# Reshaping a minibinder against thioredoxin

The starting design is a 70-residue minibinder whose three helices sit against a thioredoxin from Alphaproteobacteria. All structures and binding effects here are computed, not measured.

Target: MSETCQIVCGHCGRTNRLPAERAPEAARCGVCHQALFTGHPIEVDEEGFQRHVANNEIPVLVDVWAPWCGPCRAMAPMYERAARELEPKVRLLKLNSDNTPNLSSRLNITGIPTLLLMRGGREVARHAGAMDARSIVAWTQAGLTDS

Starting design: MSERERRRRAAGYLEGQEPLTEAEERLYEALERASDRIQRYMRRNGATPALRALRDRIQDIMFYYFFRRR

Backbone model:
Amino acid sequence: MSETCQIVCGHCGRTNRLPAERAPEAARCGVCHQALFTGHPIEVDEEGFQRHVANNEIPVLVDVWAPWCGPCRAMAPMYERAARELEPKVRLLKLNSDNTPNLSSRLNITGIPTLLLMRGGREVARHAGAMDARSIVAWTQAGLTDS
Amino acid sequence: MSERERRRRAAGYLEGQEPLTEAEERLYEALERASDRIQRYMRRNGATPALRALRDRIQDIMFYYFFRRR
Repeated sequence: MSETCQIVCGHCGRTNRLPAERAPEAARCGVCHQALFTGHPIEVDEEGFQRHVANNEIPVLVDVWAPWCGPCRAMAPMYERAARELEPKVRLLKLNSDNTPNLSSRLNITGIPTLLLMRGGREVARHAGAMDARSIVAWTQAGLTDS
Repeated sequence: MSERERRRRAAGYLEGQEPLTEAEERLYEALERASDRIQRYMRRNGATPALRALRDRIQDIMFYYFFRRR
């Protein structure tokens, strides 16, 4: 595909351009020098959500959750496991819906947990309900193949 | 309890799945606390394969027994 790829830093939010062939595990932000991929999802607020969705040239997976939600809390370790497998080809975010009611409304979130798959600044798939790690990975990969 | 709060409490269940009983909720919360304590211990004292396996097993039970059980 392209020889470079635009990646938003999960720590400082700055946009980085990486050579496609460089090992992503070693890649660091040119501004804050933190690793661009840590194997963990990134917690974001509304501004962070918009930045990652708009400026990443890789797909972005979003777990819309809340602390009071039992199934959300049970899924969190599964989502962590999925991140280790999907990175660096997919950026994984966590969006706490209690802290982002306007964004959750605009995204038409009617139940949690909800996984949103974003590509090129737009939503390409969503899944309502908790999934285990293997299901999250398989669902995400299927959504990227079909779009 | 508000309608908004009620809908949030129902979120995440599969169609037709029953909510947890009080006894199941108590057990689930105890497992959650145990998993959290193991994680905190590992952060302070270093992780081992055995402690990671125990935490992971507890987390699997929390998910598969309580939310994937049929």

In the binder's first helix, G12 forms a backbone hydrogen bond with target I112. In the second, Y28 hydrogen-bonds to the target's backbone and E32 pairs with target R73. In the third, D60 pairs with target R81, Y64 hydrogen-bonds to target D132, and F63 rests on a methionine-rich patch. Residues not marked as the target's belong to the binder.

## F63W/F67L

Would ordering F63W/F67L give me a better predicted binder? No, a far worse one. F63 originally meets target A74, M75, M78 and A130 through D132, while loop residue F67 covers target G70, P71 and A74. With both replaced, the binder has no reliable placement.

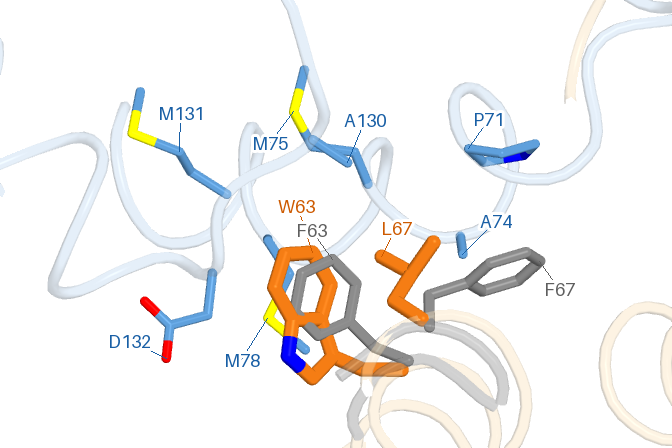
F63W/F67L appears with target P71, A74, M75, M78, A130, M131 and D132, with old side chains gray, new ones orange and target residues blue. In every panel, a dashed line is a polar contact in that particular model; the discussion ignores those that don't recur across predictions.

## A23E/Q59H

Would A23E/Q59H be expected to bind better or worse than the running best? Better, and both mutations carry forward. H59, in helix 3, lies against target P77 as glutamine does, and A11 gains contact with target C69. Position 23, in helix 2, makes no lasting contact either way. A compact ring may suit the proline, but neither mutation is tested alone.

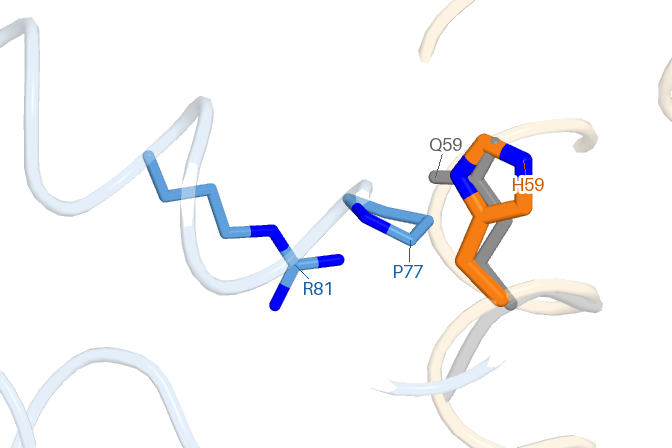
Q59H is shown with target P77 and R81.

## L14Y/E32A/F67H

Is L14Y/E32A/F67H predicted to be the better binder? No, it is far worse, with no dependable pose. Alanine cannot keep E32's salt bridge to target R73. The other mutations alter L14's loop contact with target G129 and make ring 67 more polar, so any could contribute.

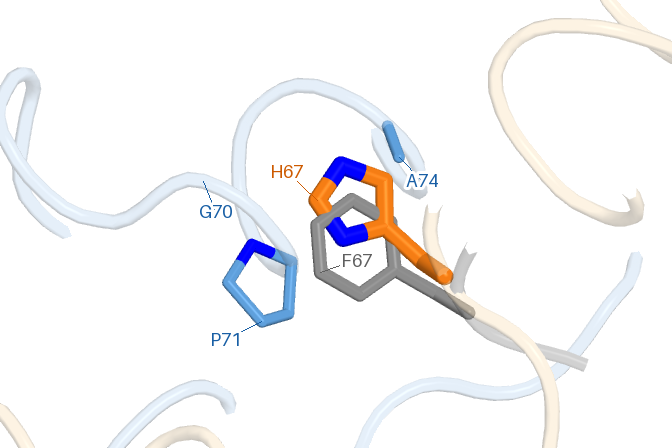
F67H is shown with target G70, P71 and A74.

## H59W

Would ordering H59W improve predicted binding? No, it worsens it. Tryptophan still touches target P77, but A11 loses target C69. A larger ring may seat the binder less well.

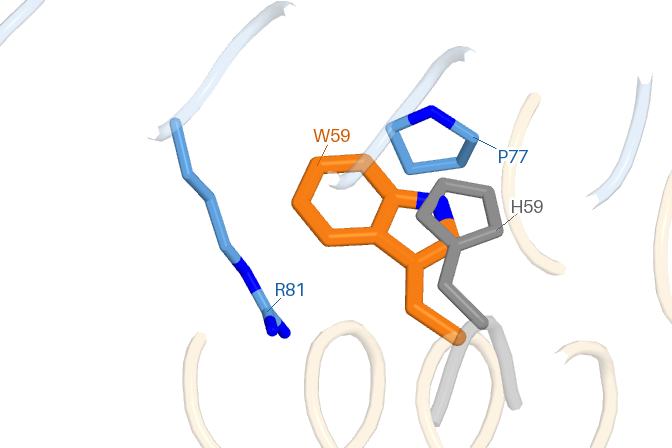
H59W appears beside target P77 and R81.

## H59Y/M62L

Would H59Y/M62L bind better or worse than the running best? Far worse, by prediction. In helix 3, H59 leans on target P77 and M62 only grazes target A74. The mutant cannot be placed reliably. Extra bulk at 59 may again hurt, though M62L could share the blame.

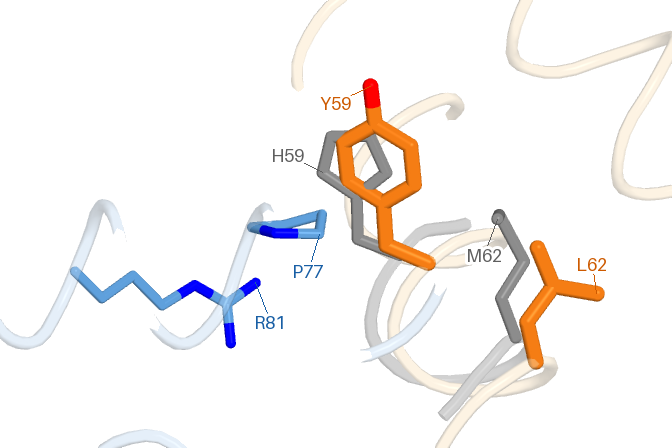
H59Y/M62L appears with target P77 and R81.

## R7I/F67D

Is R7I/F67D predicted to bind better? No, far worse, and its position becomes uncertain. Beforehand, R7 in helix 1 lies against target W68. Aspartate at 67 brings charge to the largely nonpolar surface around target P71, a plausible penalty.

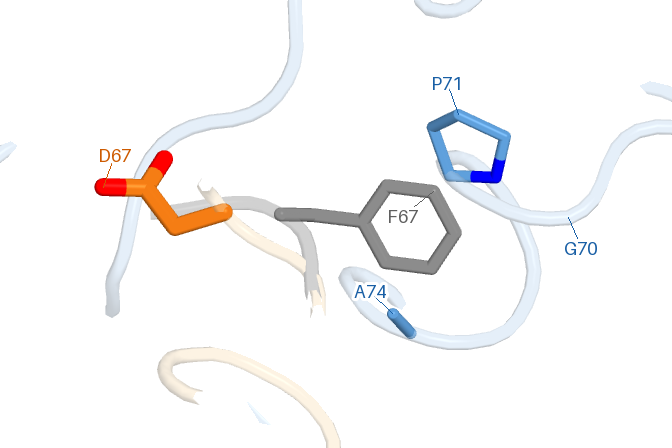
F67D is drawn with target G70, P71 and A74.

## D56E/F67R

Would ordering D56E/F67R give me a better binder? No, it is predicted worse, with no trustworthy pose. D56, in helix 3, has a hydrogen bond to target R81 that involves backbone. Lengthening the side chain might disturb that arrangement, or charge at 67 may again be unwelcome.

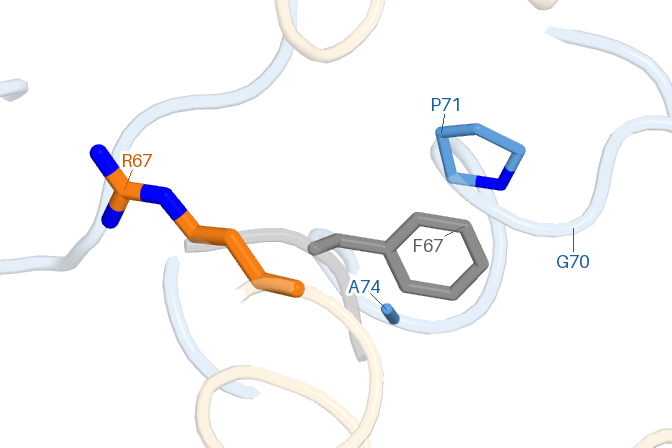
F67R is drawn with target G70, P71 and A74.

## R7M/E32D/D56W

Would R7M/E32D/D56W have better or worse modelled binding? Far worse. It changes the residues touching target W68, R73 and R81, respectively. No convincing complex remains to show which matters most.

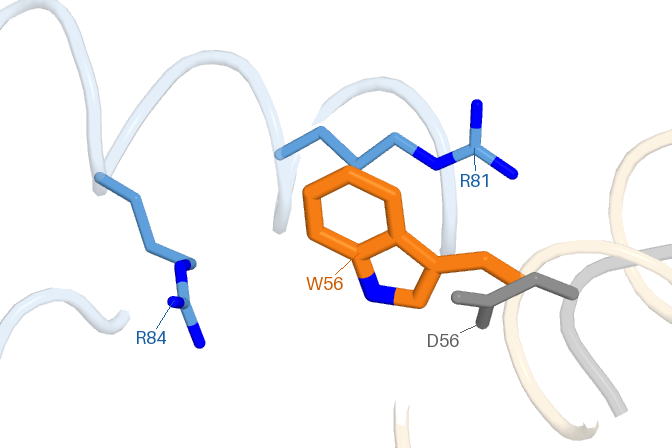
D56W appears with target R81 and R84.

## L20M/E32F/F63Y

Is L20M/E32F/F63Y predicted to be the better binder? No, it is worse. F32 loses target R73, while loop position 20 still makes no stable contact. Y63 retains most of its patch and hydrogen-bonds to the backbone of target D132, but gives up target A130.

Elsewhere, F67 trades target G70 for target A130, A11 loses target C69, and A10 gains a backbone bond to target I112. R55 approaches the similarly charged target R84. That repulsion and the lost salt bridge may outweigh the new hydrogen bonds.

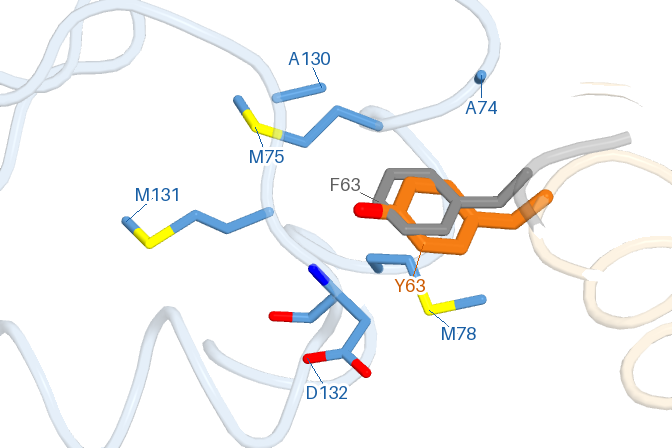
F63Y is shown with target A74, M75, M78, A130, M131 and D132.

## E32D/D60E

Would ordering E32D/D60E improve on what I have? No, predicted binding is far worse, with no reliable pose. E32 and D60 form salt bridges with target R73 and R81. Both mutations preserve charge, which suggests that reach and geometry matter at one or both sites.

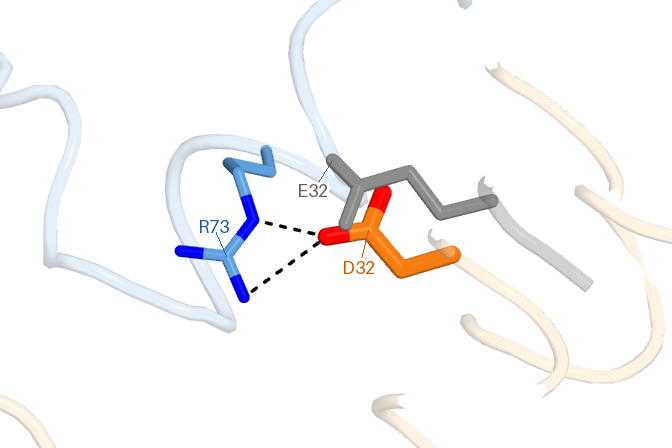
E32D appears beside target R73.

## L14K/Y64H

Would L14K/Y64H be expected to bind better or worse? Worse. K14 loses leucine's contact with target G129, and H64 merely brushes target D132, perhaps being too short for tyrosine's hydrogen bond. The binder shifts, with D56 settling against target R81 and E32 no longer packed against target R73.

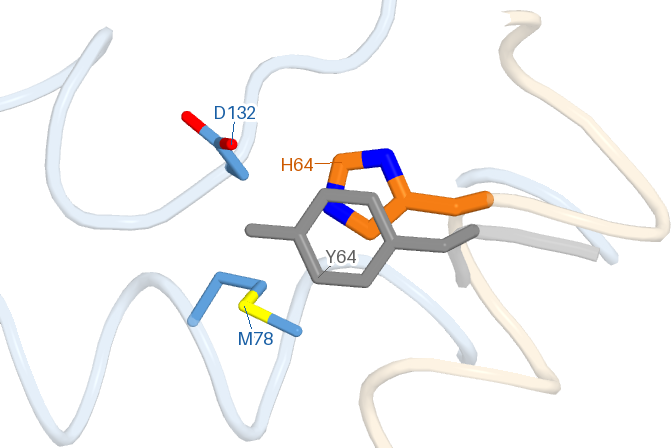
Y64H is drawn with target M78 and D132.

## F63W

Is F63W alone predicted to bind better? No, far worse. Phenylalanine nestles among target A74, M78 and A130 through D132, whereas tryptophan leaves no credible placement. The double ring is probably too large for this patch.

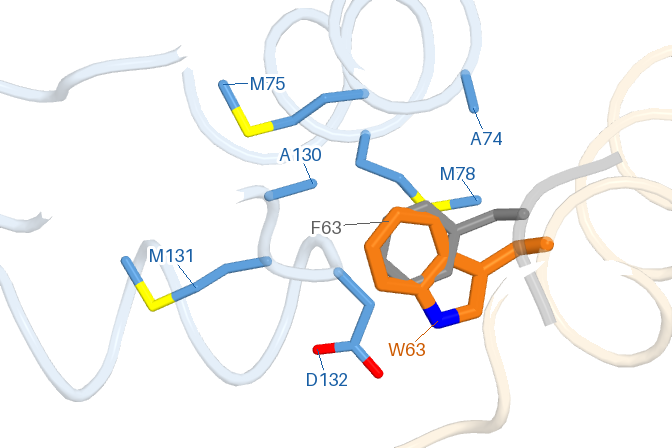
F63W appears with target A74, M75, M78, A130, M131 and D132.

## A10L/F63W

Would ordering A10L/F63W give me a better predicted binder? No, a far worse one, again without a settled pose. A10, in helix 1, only skims target W68, and enlarging it does not make up for tryptophan at 63.

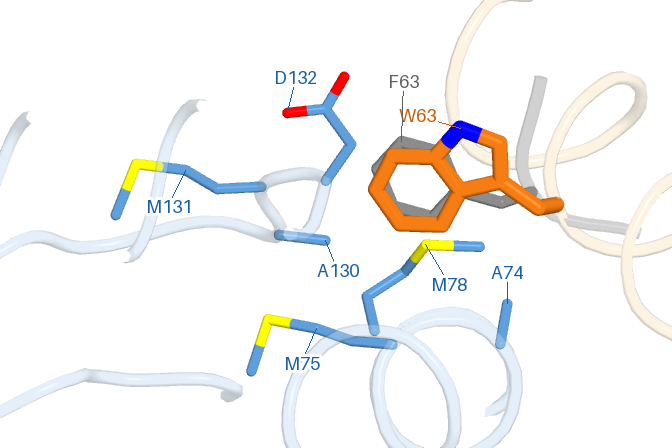
F63W is drawn among target A74, M75, M78, A130, M131 and D132.

## L14P/E32Y

Would L14P/E32Y bind better or worse than the running best? Better, by prediction, and both mutations are kept. P14 lacks leucine's contact with target G129. Y32 lies against target R73 while E29 takes over the salt bridge, and Y28 gains packing with target G70. Proline may stiffen the loop and the substitute bridge may cover for the lost acid, but these effects are not separated.

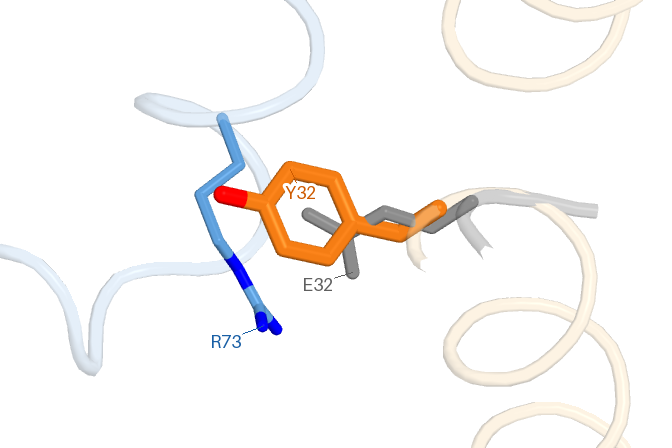
E32Y appears beside target R73.

## L20F

Is L20F predicted to be the better binder? No, it is far worse and cannot be placed with confidence. L20 has no persistent target contact, so the contacts do not explain this result.

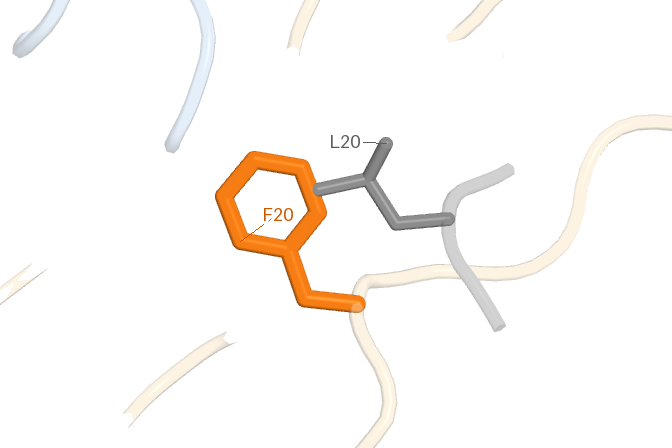
L20F is shown with no target residue close enough to draw.

## Y28F

Would ordering Y28F improve predicted binding? Yes, and it becomes the running best. Removing the hydroxyl gives up hydrogen bonds to the backbone of target G70 and A74. The ring keeps target A74 and exchanges target G70 for target R73, while D56 regains its hydrogen bond with target R81. Without a hydroxyl to satisfy, the ring may settle more favorably.

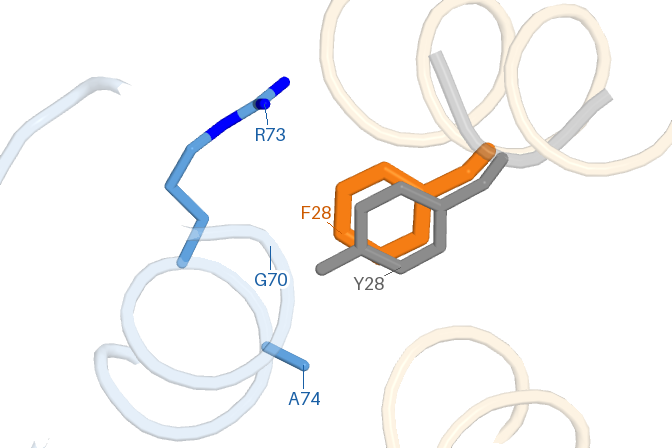
Y28F appears with target G70, R73 and A74.

## L20F/Y32E/F67A

Would L20F/Y32E/F67A be expected to bind better or worse? Better, and all three carry forward. In a shifted pose, F20 reaches target G70 and P71, formerly covered by F67, while A67 retains only target P71. E32 replaces tyrosine's by now faint contact with target R73, taking back the salt bridge from E29. Y13 gains target W68 and C69, P14 gains target G111, and Y64 loses target M78.

L20F alone hurts an earlier design, so shrinking 67 may make room for the new ring, although positions 28 and 32 also differ.

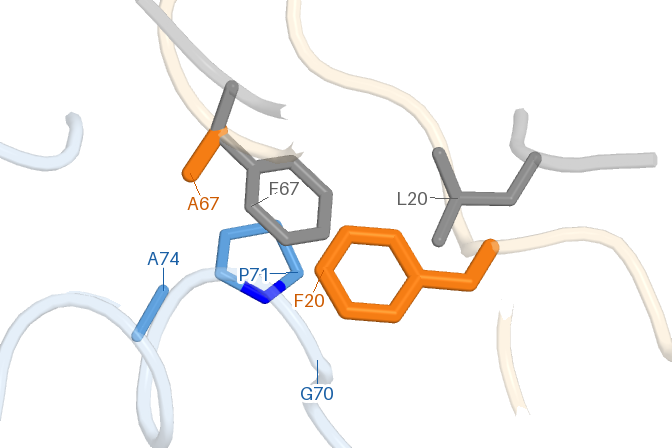
F67A and L20F appear with target G70, P71 and A74.

## What the target wants

The overall best is L14P/L20F/A23E/Y28F/Q59H/F67A, predicted to bind far better than the start through a confidently modelled interface.

Final design: MSERERRRRAAGYPEGQEPFTEEEERLFEALERASDRIQRYMRRNGATPALRALRDRIHDIMFYYFARRR

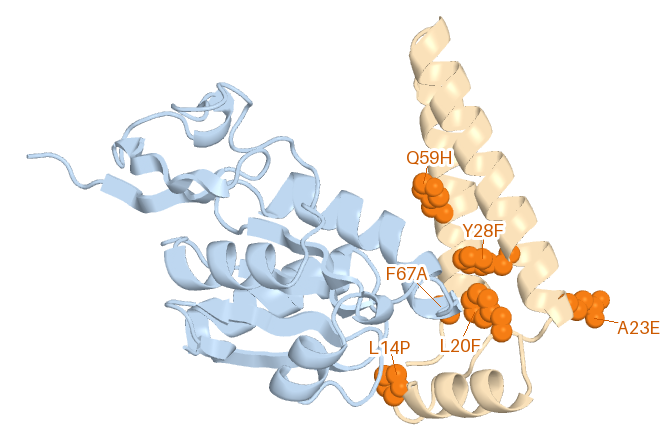
The final complex shows the target pale blue, the binder pale orange and side chains that differ from the start as orange spheres.

The predictions favor phenylalanine at 63 on the patch around target M75, M78 and M131, and phenylalanine at 28 against target R73 and A74. Target G70 and P71 appear to want one nonpolar ring, supplied from 67 or, in the best design, from 20 with alanine at 67. G12 bonds to the backbone of target I112, and neighboring Y13 and P14 add packing.

Around these contacts, the favored design offers acids to arginines, with E25 and E32 facing target R73, and D56 and D60 facing target R81. Y64 hydrogen-bonds to target D132, and compact H59 covers target P77.

The predictions argue against tryptophan at 59 or 63, and against adding F20 while F67 remains. Less certainly, because the evidence comes from combined mutations, they disfavor charge at 67, histidine at 64, swapping the acid lengths at 32 and 60, and leaving target R73 without an acidic partner.